A tryptophan sits among the leucines and valines of a helical surface on our target, a phage tail assembly protein from Streptomyces sp. AV19. The sequence used may be just one domain of it.

Target sequence: MSVAIVVSCTDLMDEAQREYGAVSLVTRTGAEVRLTNLLMLSPDRMKTARVLLGAVSKGAASELDEVMPQLRDLLLLVADRPEDLAAEMDEWPIGMYVRVINLWQDGTQVPEAPRSDS

The binder is an 80-residue minibinder with three helices.

Starting sequence: DEEEDEDDEEFIIKFNVQLSLIVVKIKLKILNKEPVSELEREILRAYRRFRRRHPKGLSRKNRREIRRILRLMRRYLREQ

Here is the predicted structure of the unmutated complex.
Amino acid sequence: MSVAIVVSCTDLMDEAQREYGAVSLVTRTGAEVRLTNLLMLSPDRMKTARVLLGAVSKGAASELDEVMPQLRDLLLLVADRPEDLAAEMDEWPIGMYVRVINLWQDGTQVPEAPRSDS
Amino acid sequence: DEEEDEDDEEFIIKFNVQLSLIVVKIKLKILNKEPVSELEREILRAYRRFRRRHPKGLSRKNRREIRRILRLMRRYLREQ
Repeated sequence: MSVAIVVSCTDLMDEAQREYGAVSLVTRTGAEVRLTNLLMLSPDRMKTARVLLGAVSKGAASELDEVMPQLRDLLLLVADRPEDLAAEMDEWPIGMYVRVINLWQDGTQVPEAPRSDS
Repeated sequence: DEEEDEDDEEFIIKFNVQLSLIVVKIKLKILNKEPVSELEREILRAYRRFRRRHPKGLSRKNRREIRRILRLMRRYLREQ
């Protein structure tokens, strides 16, 4: 029997959070809000995210009013300080939502499931 | 004419929001080991290429380059 390697789960979690980095937003009031990487979402938040995004598929793709609440709710779900983010987002033009979500999701690399043409 | 410019801005914003949400949904399916269709794989590949070529997102200058993604997204939304 070899000697087992003992590691701290807290230390491993910290290492994972550095590798799958959050996006940090500094709000206009100086609050810092971290947007959690998809790879670091807890199982409960992952389940909630799937419910939120279920409605994306429904056929009202042409109505911005239906899409923006989903985007807002998604950002609030992944924020570590959702009340501060909500207050900040009340002043955002739509372009800010686009910029923030794209920055946030760019940090998540998932296994590619390619289709080979050759 | 001038109305077309304002409609273009709303279209560009709506396209960016919709694409981002669809991509997040597909990424979540992959992370949860759910089946991913070939259409969804095509969307994810097209999105990765789009973000690499246009890090600032869709603008009036690159609208032509999104035609394939737009067709993929419309198919996706119809099939849901």

Nothing here has been assayed: the structures and all effects on binding are a model's predictions.

At the start, binder helix 1 lies along target Leu53, Leu71 and that tryptophan, Trp104. Helix 2 meets target Asn102, Asp106 and the loop around Val110, while helix 3 reaches target Ser57. Each variant is made from the best design so far, the parent, and compared with it. All changes are in the binder.

## Variant 1: positions 51 and 80

R51F+Q80H leaves predicted binding about the same. In helix 2, Phe51 gives up the arginine's salt bridge to target Asp106 but still lies against it and Asn102. The binder's terminal His80 touches target Ser57 as the glutamine did. The salt bridge appears dispensable, and the starting design remains the parent.

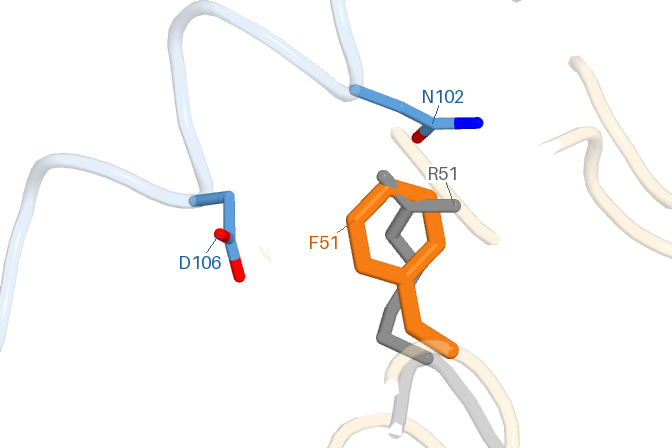
R51F beside target Asn102 and Asp106, with the old side chain gray, the new one orange and target residues blue. The close-ups each come from a single predicted structure, whose polar contacts are dashed; the description keeps to bonds found in a majority of the models.

## Variant 2: the end of helix 1

L31M+N32L+E34R is predicted to bind worse. In the parent, Leu31 meets target Leu38, Leu39 and Val110, Asn32 touches target Met46, and Glu34 in the following loop pairs with target Arg50. The variant cannot be placed reliably. Repulsion between the arginines is a plausible cause, though it cannot be separated from the other changes.

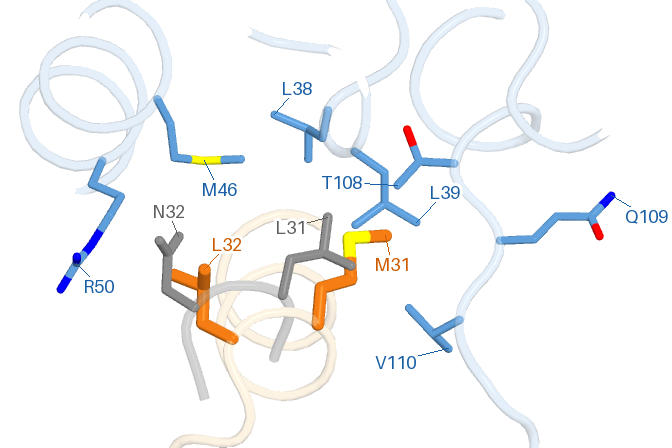
L31M and N32L near target Leu38, Leu39, Met46, Arg50 and Val110.

## Variant 3: positions 25 and 51

K25F+R51M is computed to be roughly neutral and is not kept. On helix 1, Phe25 trades the lysine's hydrogen bond to target Ser57 for packing along target Arg50, Leu53, Gly54 and Ser57. Met51 has no lasting hold on the target, and binder Lys14 loses target Ser62. Gains and losses may cancel.

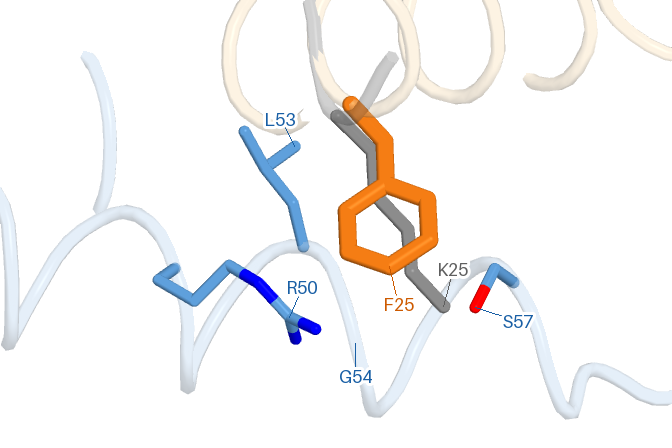
K25F with target Arg50, Leu53, Gly54 and Ser57.

## Variant 4: positions 21, 27 and 44

For L21M+K27R+L44Q, the predicted effect is strongly negative. The parent's Leu21 nestles among target Leu53, Val56 and Leu71, and its Lys27 donates hydrogen bonds to the backbone of target Gln105 and Thr108. Leu44, on helix 2, only grazes target Val110. With no dependable model of the variant, I can only suspect the better-connected helix 1 positions.

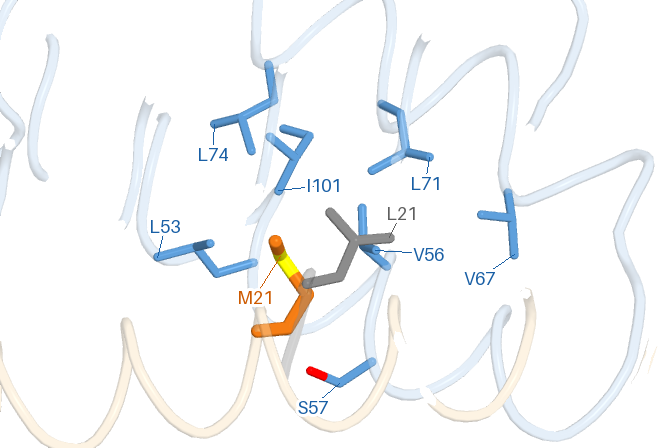
L21M among target Leu53, Val56, Leu71 and Leu74.

## Variant 5: positions 21, 27 and 38

L21F+K27E+E38L is expected to reduce affinity sharply, and its bound arrangement is uncertain. Glu38 in helix 2 has no regular target partner to lose. Phenylalanine may crowd the space that binder Leu21 fills, and glutamate cannot donate the hydrogen bonds of binder Lys27. Either could account for the drop.

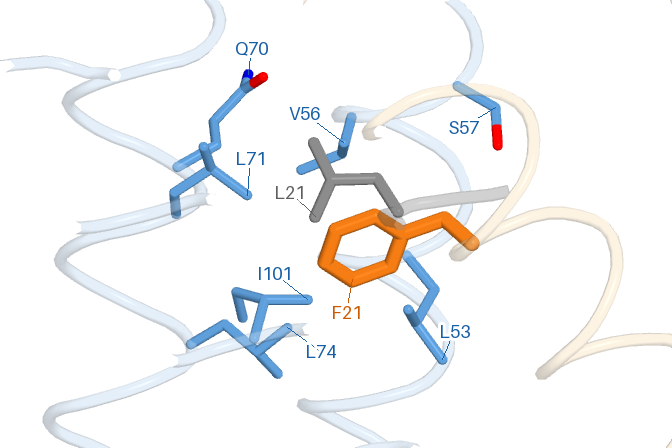
L21F surrounded by target Leu53, Val56, Leu71 and Ile101.

## Variant 6: position 58

L58I is predicted to bind better and becomes the parent. This residue lies in the loop between helices 2 and 3, and neither side chain stays in contact with the target. Elsewhere, binder Lys14 picks up target Glu63, but the contacts do not really explain the gain.

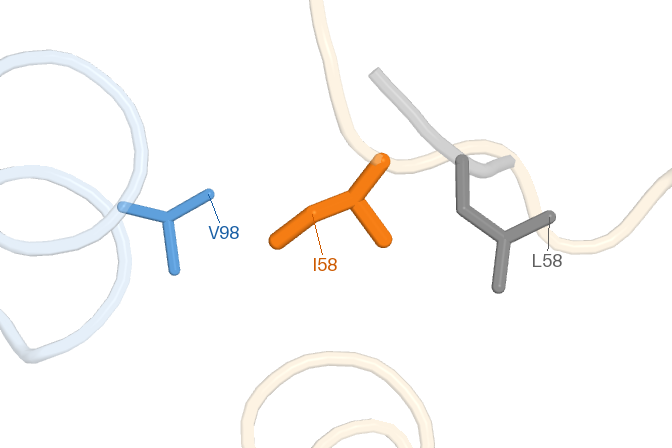
L58I shown with target Val98.

## Variant 7: positions 20, 27 and 51

S20T+K27S+R51I is computed to be highly unfavorable. In the parent, Ser20 hydrogen-bonds to target Asn102, Lys27 to target Gln105 and Thr108, and Arg51 pairs with target Asp106. The variant has no trustworthy placement. Serine is probably too short to stand in for lysine, but this whole polar patch is altered at once.

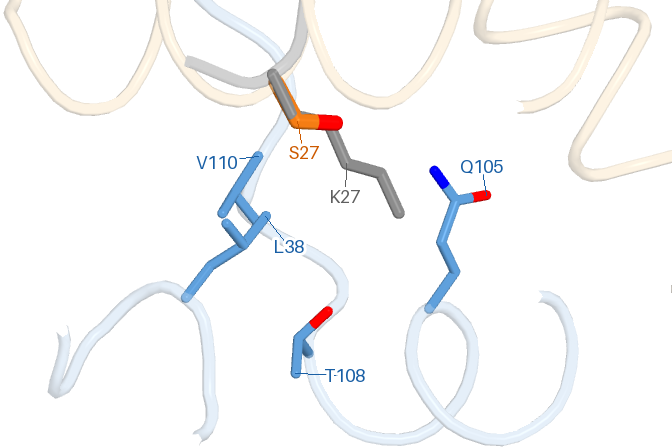
K27S with target Leu38, Gln105, Thr108 and Val110.

## Variant 8: along helix 1

The predicted effect of V17Y+K25M+N32W is negative. Binder Val17 fits against target Val67, Met68 and Leu71; tyrosine keeps Val67 but exchanges the others for target Leu64 and Val98. Met25 adds target Gly54 and Trp32 adds target Lys47, while binder Leu21 loses target Leu53. The bulky tyrosine may unseat the helix, although it is not tested alone.

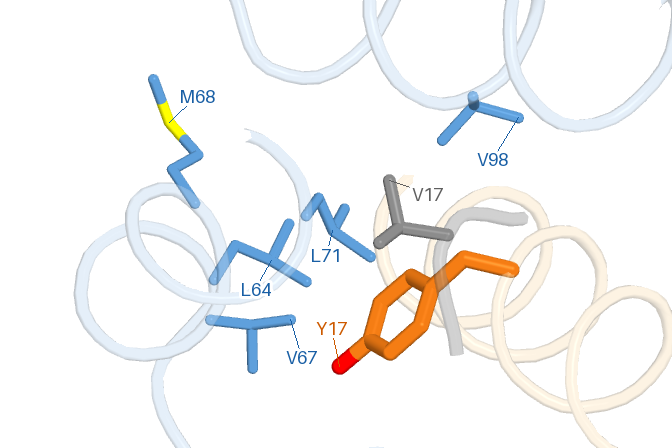
V17Y among target Leu64, Val67, Met68, Leu71 and Val98.

## Variant 9: along helix 2

R41L+R45M+Y47T is expected to reduce affinity. The parent's Arg41 rests against target Pro114, and its Tyr47 hydrogen-bonds to target Asn102 and Gln105, whereas its Arg45 has no consistent target partner. None of the replacements holds the target, so helix 2 probably loses some of its grip.

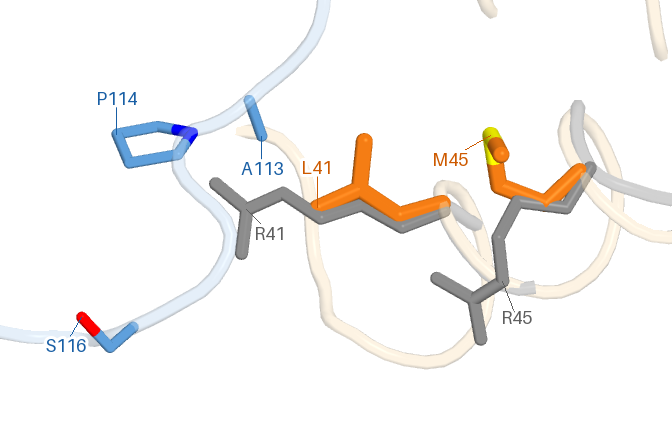
R41L and R45M with target Ala113, Pro114 and Ser116.

## Variant 10: positions 13 and 31

I13L+L31I is computed to be favorable, and both changes are carried forward. Toward opposite ends of helix 1, Leu13 retains target Ile94, and Ile31 reaches target Leu39 as well as Leu38 and Val110. Between them, binder Val24 gains target Leu38 and Leu74. Changing shape while keeping hydrophobicity seems to seat the helix more snugly.

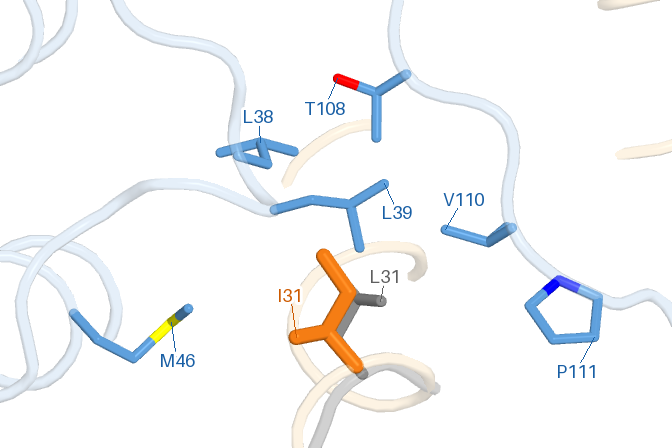
L31I beside target Leu38, Leu39, Met46 and Val110.

## Variant 11: position 76

Y76W makes little difference to predicted affinity, so the parent stands. On helix 3, the tyrosine only brushes target Ser57, while the larger indole lies against target Val56 and Ser57. That gain may be offset as binder Lys14 loses target Ser62 and binder Val24 loses target Leu74.

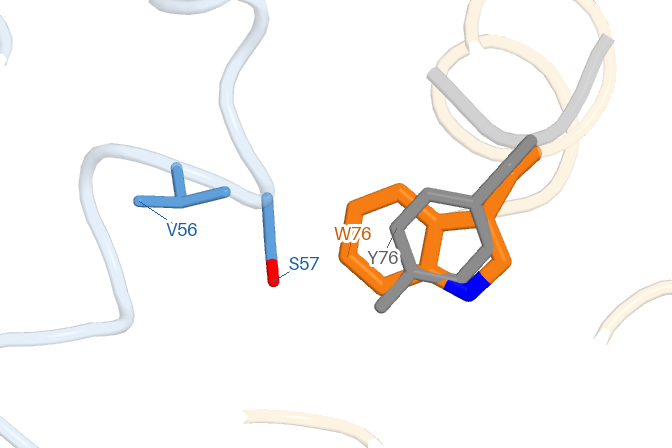
Y76W next to target Val56 and Ser57.

## Variant 12: position 22

I22M is predicted to bind about as well as the parent and is not adopted. Both side chains merely skim target Val56 from the flank of helix 1, so there is presumably little packing to gain or lose.

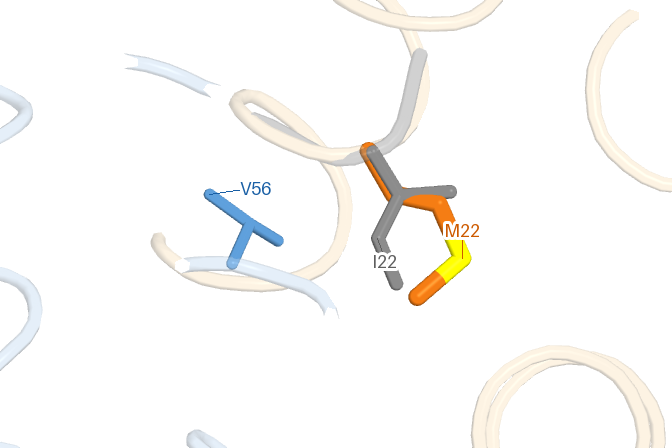
I22M with target Val56.

## Variant 13: positions 20, 30 and 38

The predicted effect of S20N+I30V+E38Q is neutral, leaving the parent in place. Binder Asn20 adds a side-chain hydrogen bond to target Gln105, Val30 touches target Pro111 as well as Val110, and Gln38 stays off the interface. Meanwhile binder Arg48 loses its salt bridge to target Glu112. A new hydrogen bond may only repay the cost of shedding water.

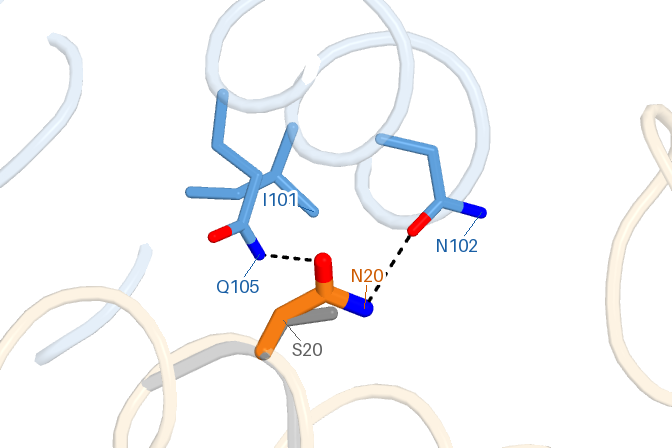
S20N near target Ile101, Asn102 and Gln105.

## Variant 14: positions 17 and 21

V17G+L21G is predicted to bind far worse. The parent's Val17 and Leu21 together cover target Leu53, Val56, Val67, Met68 and Leu71, a surface the glycines hardly reach. Binder Ser20 and Val24 lose packing too. An unfilled hydrophobic groove is the likely cause, perhaps compounded by glycine's tendency to destabilize helices.

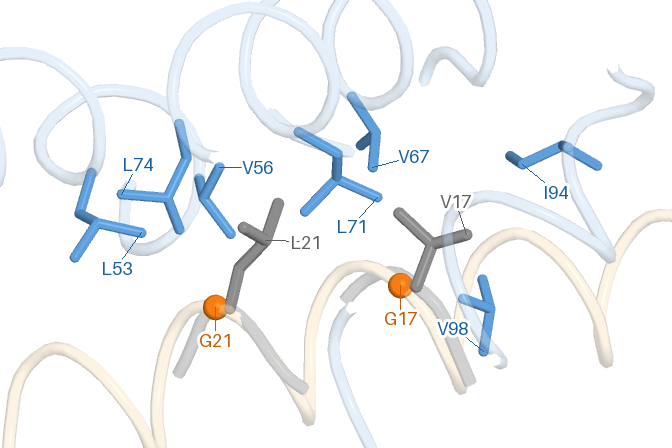
V17G and L21G with target Leu53, Val56, Val67 and Leu71.

## Variant 15: positions 14, 25 and 77

K14L+K25L+L77M is expected to enhance affinity and becomes the parent. Binder Leu14 keeps target Leu64 and exchanges target Ser62 for Glu63 and Val67. Binder Leu25 gives up the hydrogen bond to target Ser57 but lies against target Arg50 and Leu53. On helix 3, Met77 extends from target Ser57 to Lys58 and Gly59. More nonpolar packing along the groove's rim may explain the gain, which belongs to the set.

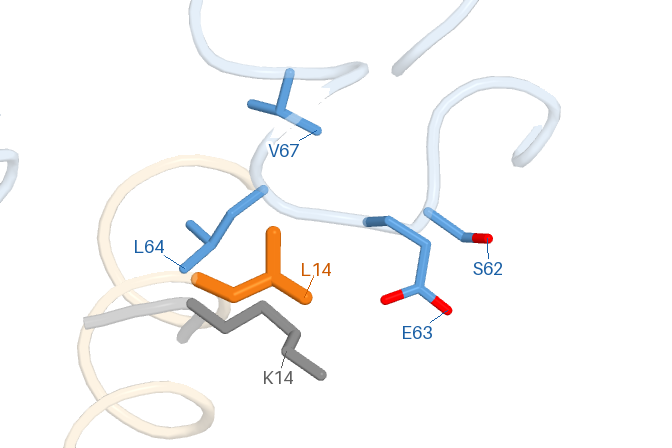
K14L beside target Ser62, Glu63, Leu64 and Val67.

## Variant 16: position 56

With K56R, computed binding is essentially unchanged, and the lysine stays. In this binder loop, lysine makes no persistent target contact, while arginine approaches target Arg99. Like charges offer no attraction, though here they seem to cost little.

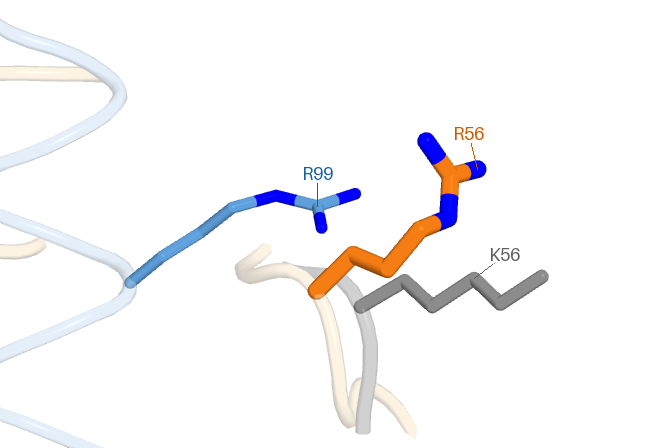
K56R with target Arg99.

## Variant 17: positions 27 and 28

K27R+L28R has a strongly negative predicted effect, and no clear binding mode emerges. In the parent, Leu28 lies against target Leu38 and Met46, a greasy spot that should suit a charge poorly. At binder position 27, arginine keeps the charge, but its broad guanidinium may not fit where lysine bonds to target Gln105 and Thr108.

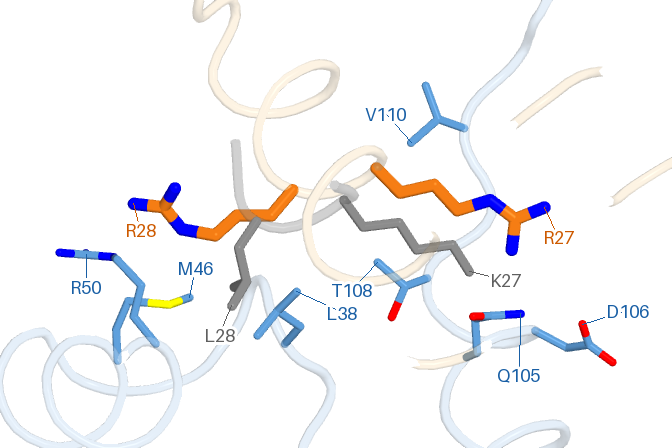
K27R and L28R with target Leu38, Met46, Arg50, Gln105 and Thr108.

## Variant 18: positions 16, 28 and 44

For N16H+L28I+L44Y the predicted effect is positive, and the set is kept. Where leucine only grazed target Val110, binder Tyr44 hydrogen-bonds to its backbone and leans on target Glu112. Ile28 retains target Leu38 and Met46 and adds Arg50, while His16 keeps target Val98. These gains apparently outweigh the hydrogen bonds that binder Ser20 and Tyr47 lose to target Asn102, though no single change can be credited.

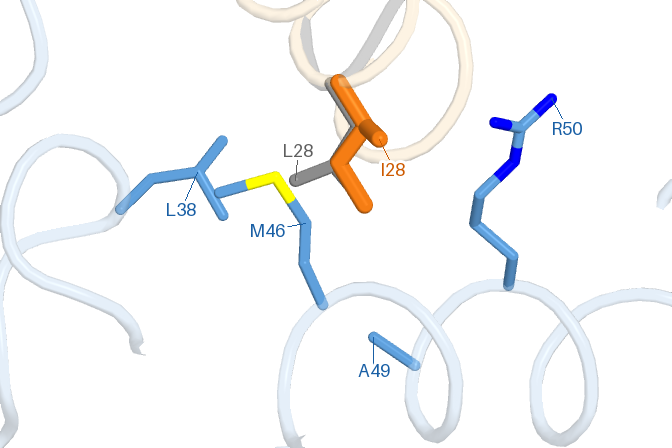
L28I among target Leu38, Met46, Ala49 and Arg50.

## Variant 19: position 27

K27M is computed to be unfavorable and is dropped. Methionine preserves packing against target Leu38 and Val110, but cannot make the lysine's hydrogen bonds to target Gln105 and Thr108. Because this change comes alone, it is good evidence that the amino group matters, probably by satisfying backbone carbonyls where a target helix ends.

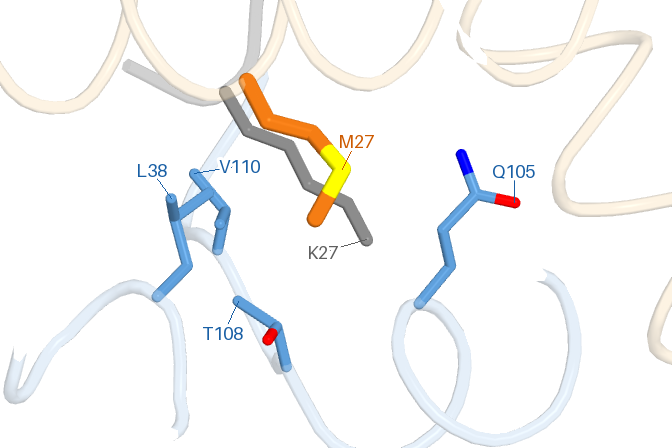
K27M beside target Leu38, Gln105, Thr108 and Val110.

## The resulting design

The best design is variant 18, which carries I13L+L14's substitution K14L, along with N16H+K25L+L28I+L31I+L44Y+L58I+L77M. It is predicted to bind far better than the start, with a confidently modelled interface.

Final sequence: DEEEDEDDEEFILLFHVQLSLIVVLIKIKIINKEPVSELEREIYRAYRRFRRRHPKGISRKNRREIRRILRLMRRYMREQ

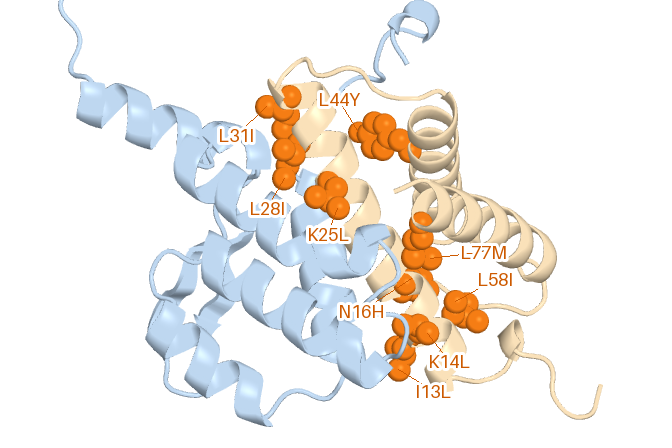
The final complex, with the target pale blue, the binder pale orange and side chains that differ from the start as orange spheres.

## What this target wants

The predictions favor a helix that lays medium-sized aliphatic side chains along the target's hydrophobic groove. Binder Val17, Leu21 and Val24 form the center, with Val24 against target Trp104. Binder Leu13, Leu14, Leu25, Ile28 and Ile31 extend that surface, and Met77 supports it from helix 3, though each arrived with other changes.

The clearest polar preference is for binder Lys27, donating hydrogen bonds to target Gln105 and Thr108. From helix 2, Tyr44, Arg41 and Arg48 hold the target loop from Val110 to Ala113, a job suited to long side chains with hydrogen-bond donors. Binder positions 22, 51, 56 and 76 accept some substitutions without predicted benefit.

The predictions argue against replacing binder Lys27. On the evidence of combined changes, they also disfavor glycines or aromatic rings at binder positions 17 and 21, methionine at 21, arginine at 28 or 34 near target Arg50, and stripping helix 2 of its polar contacts.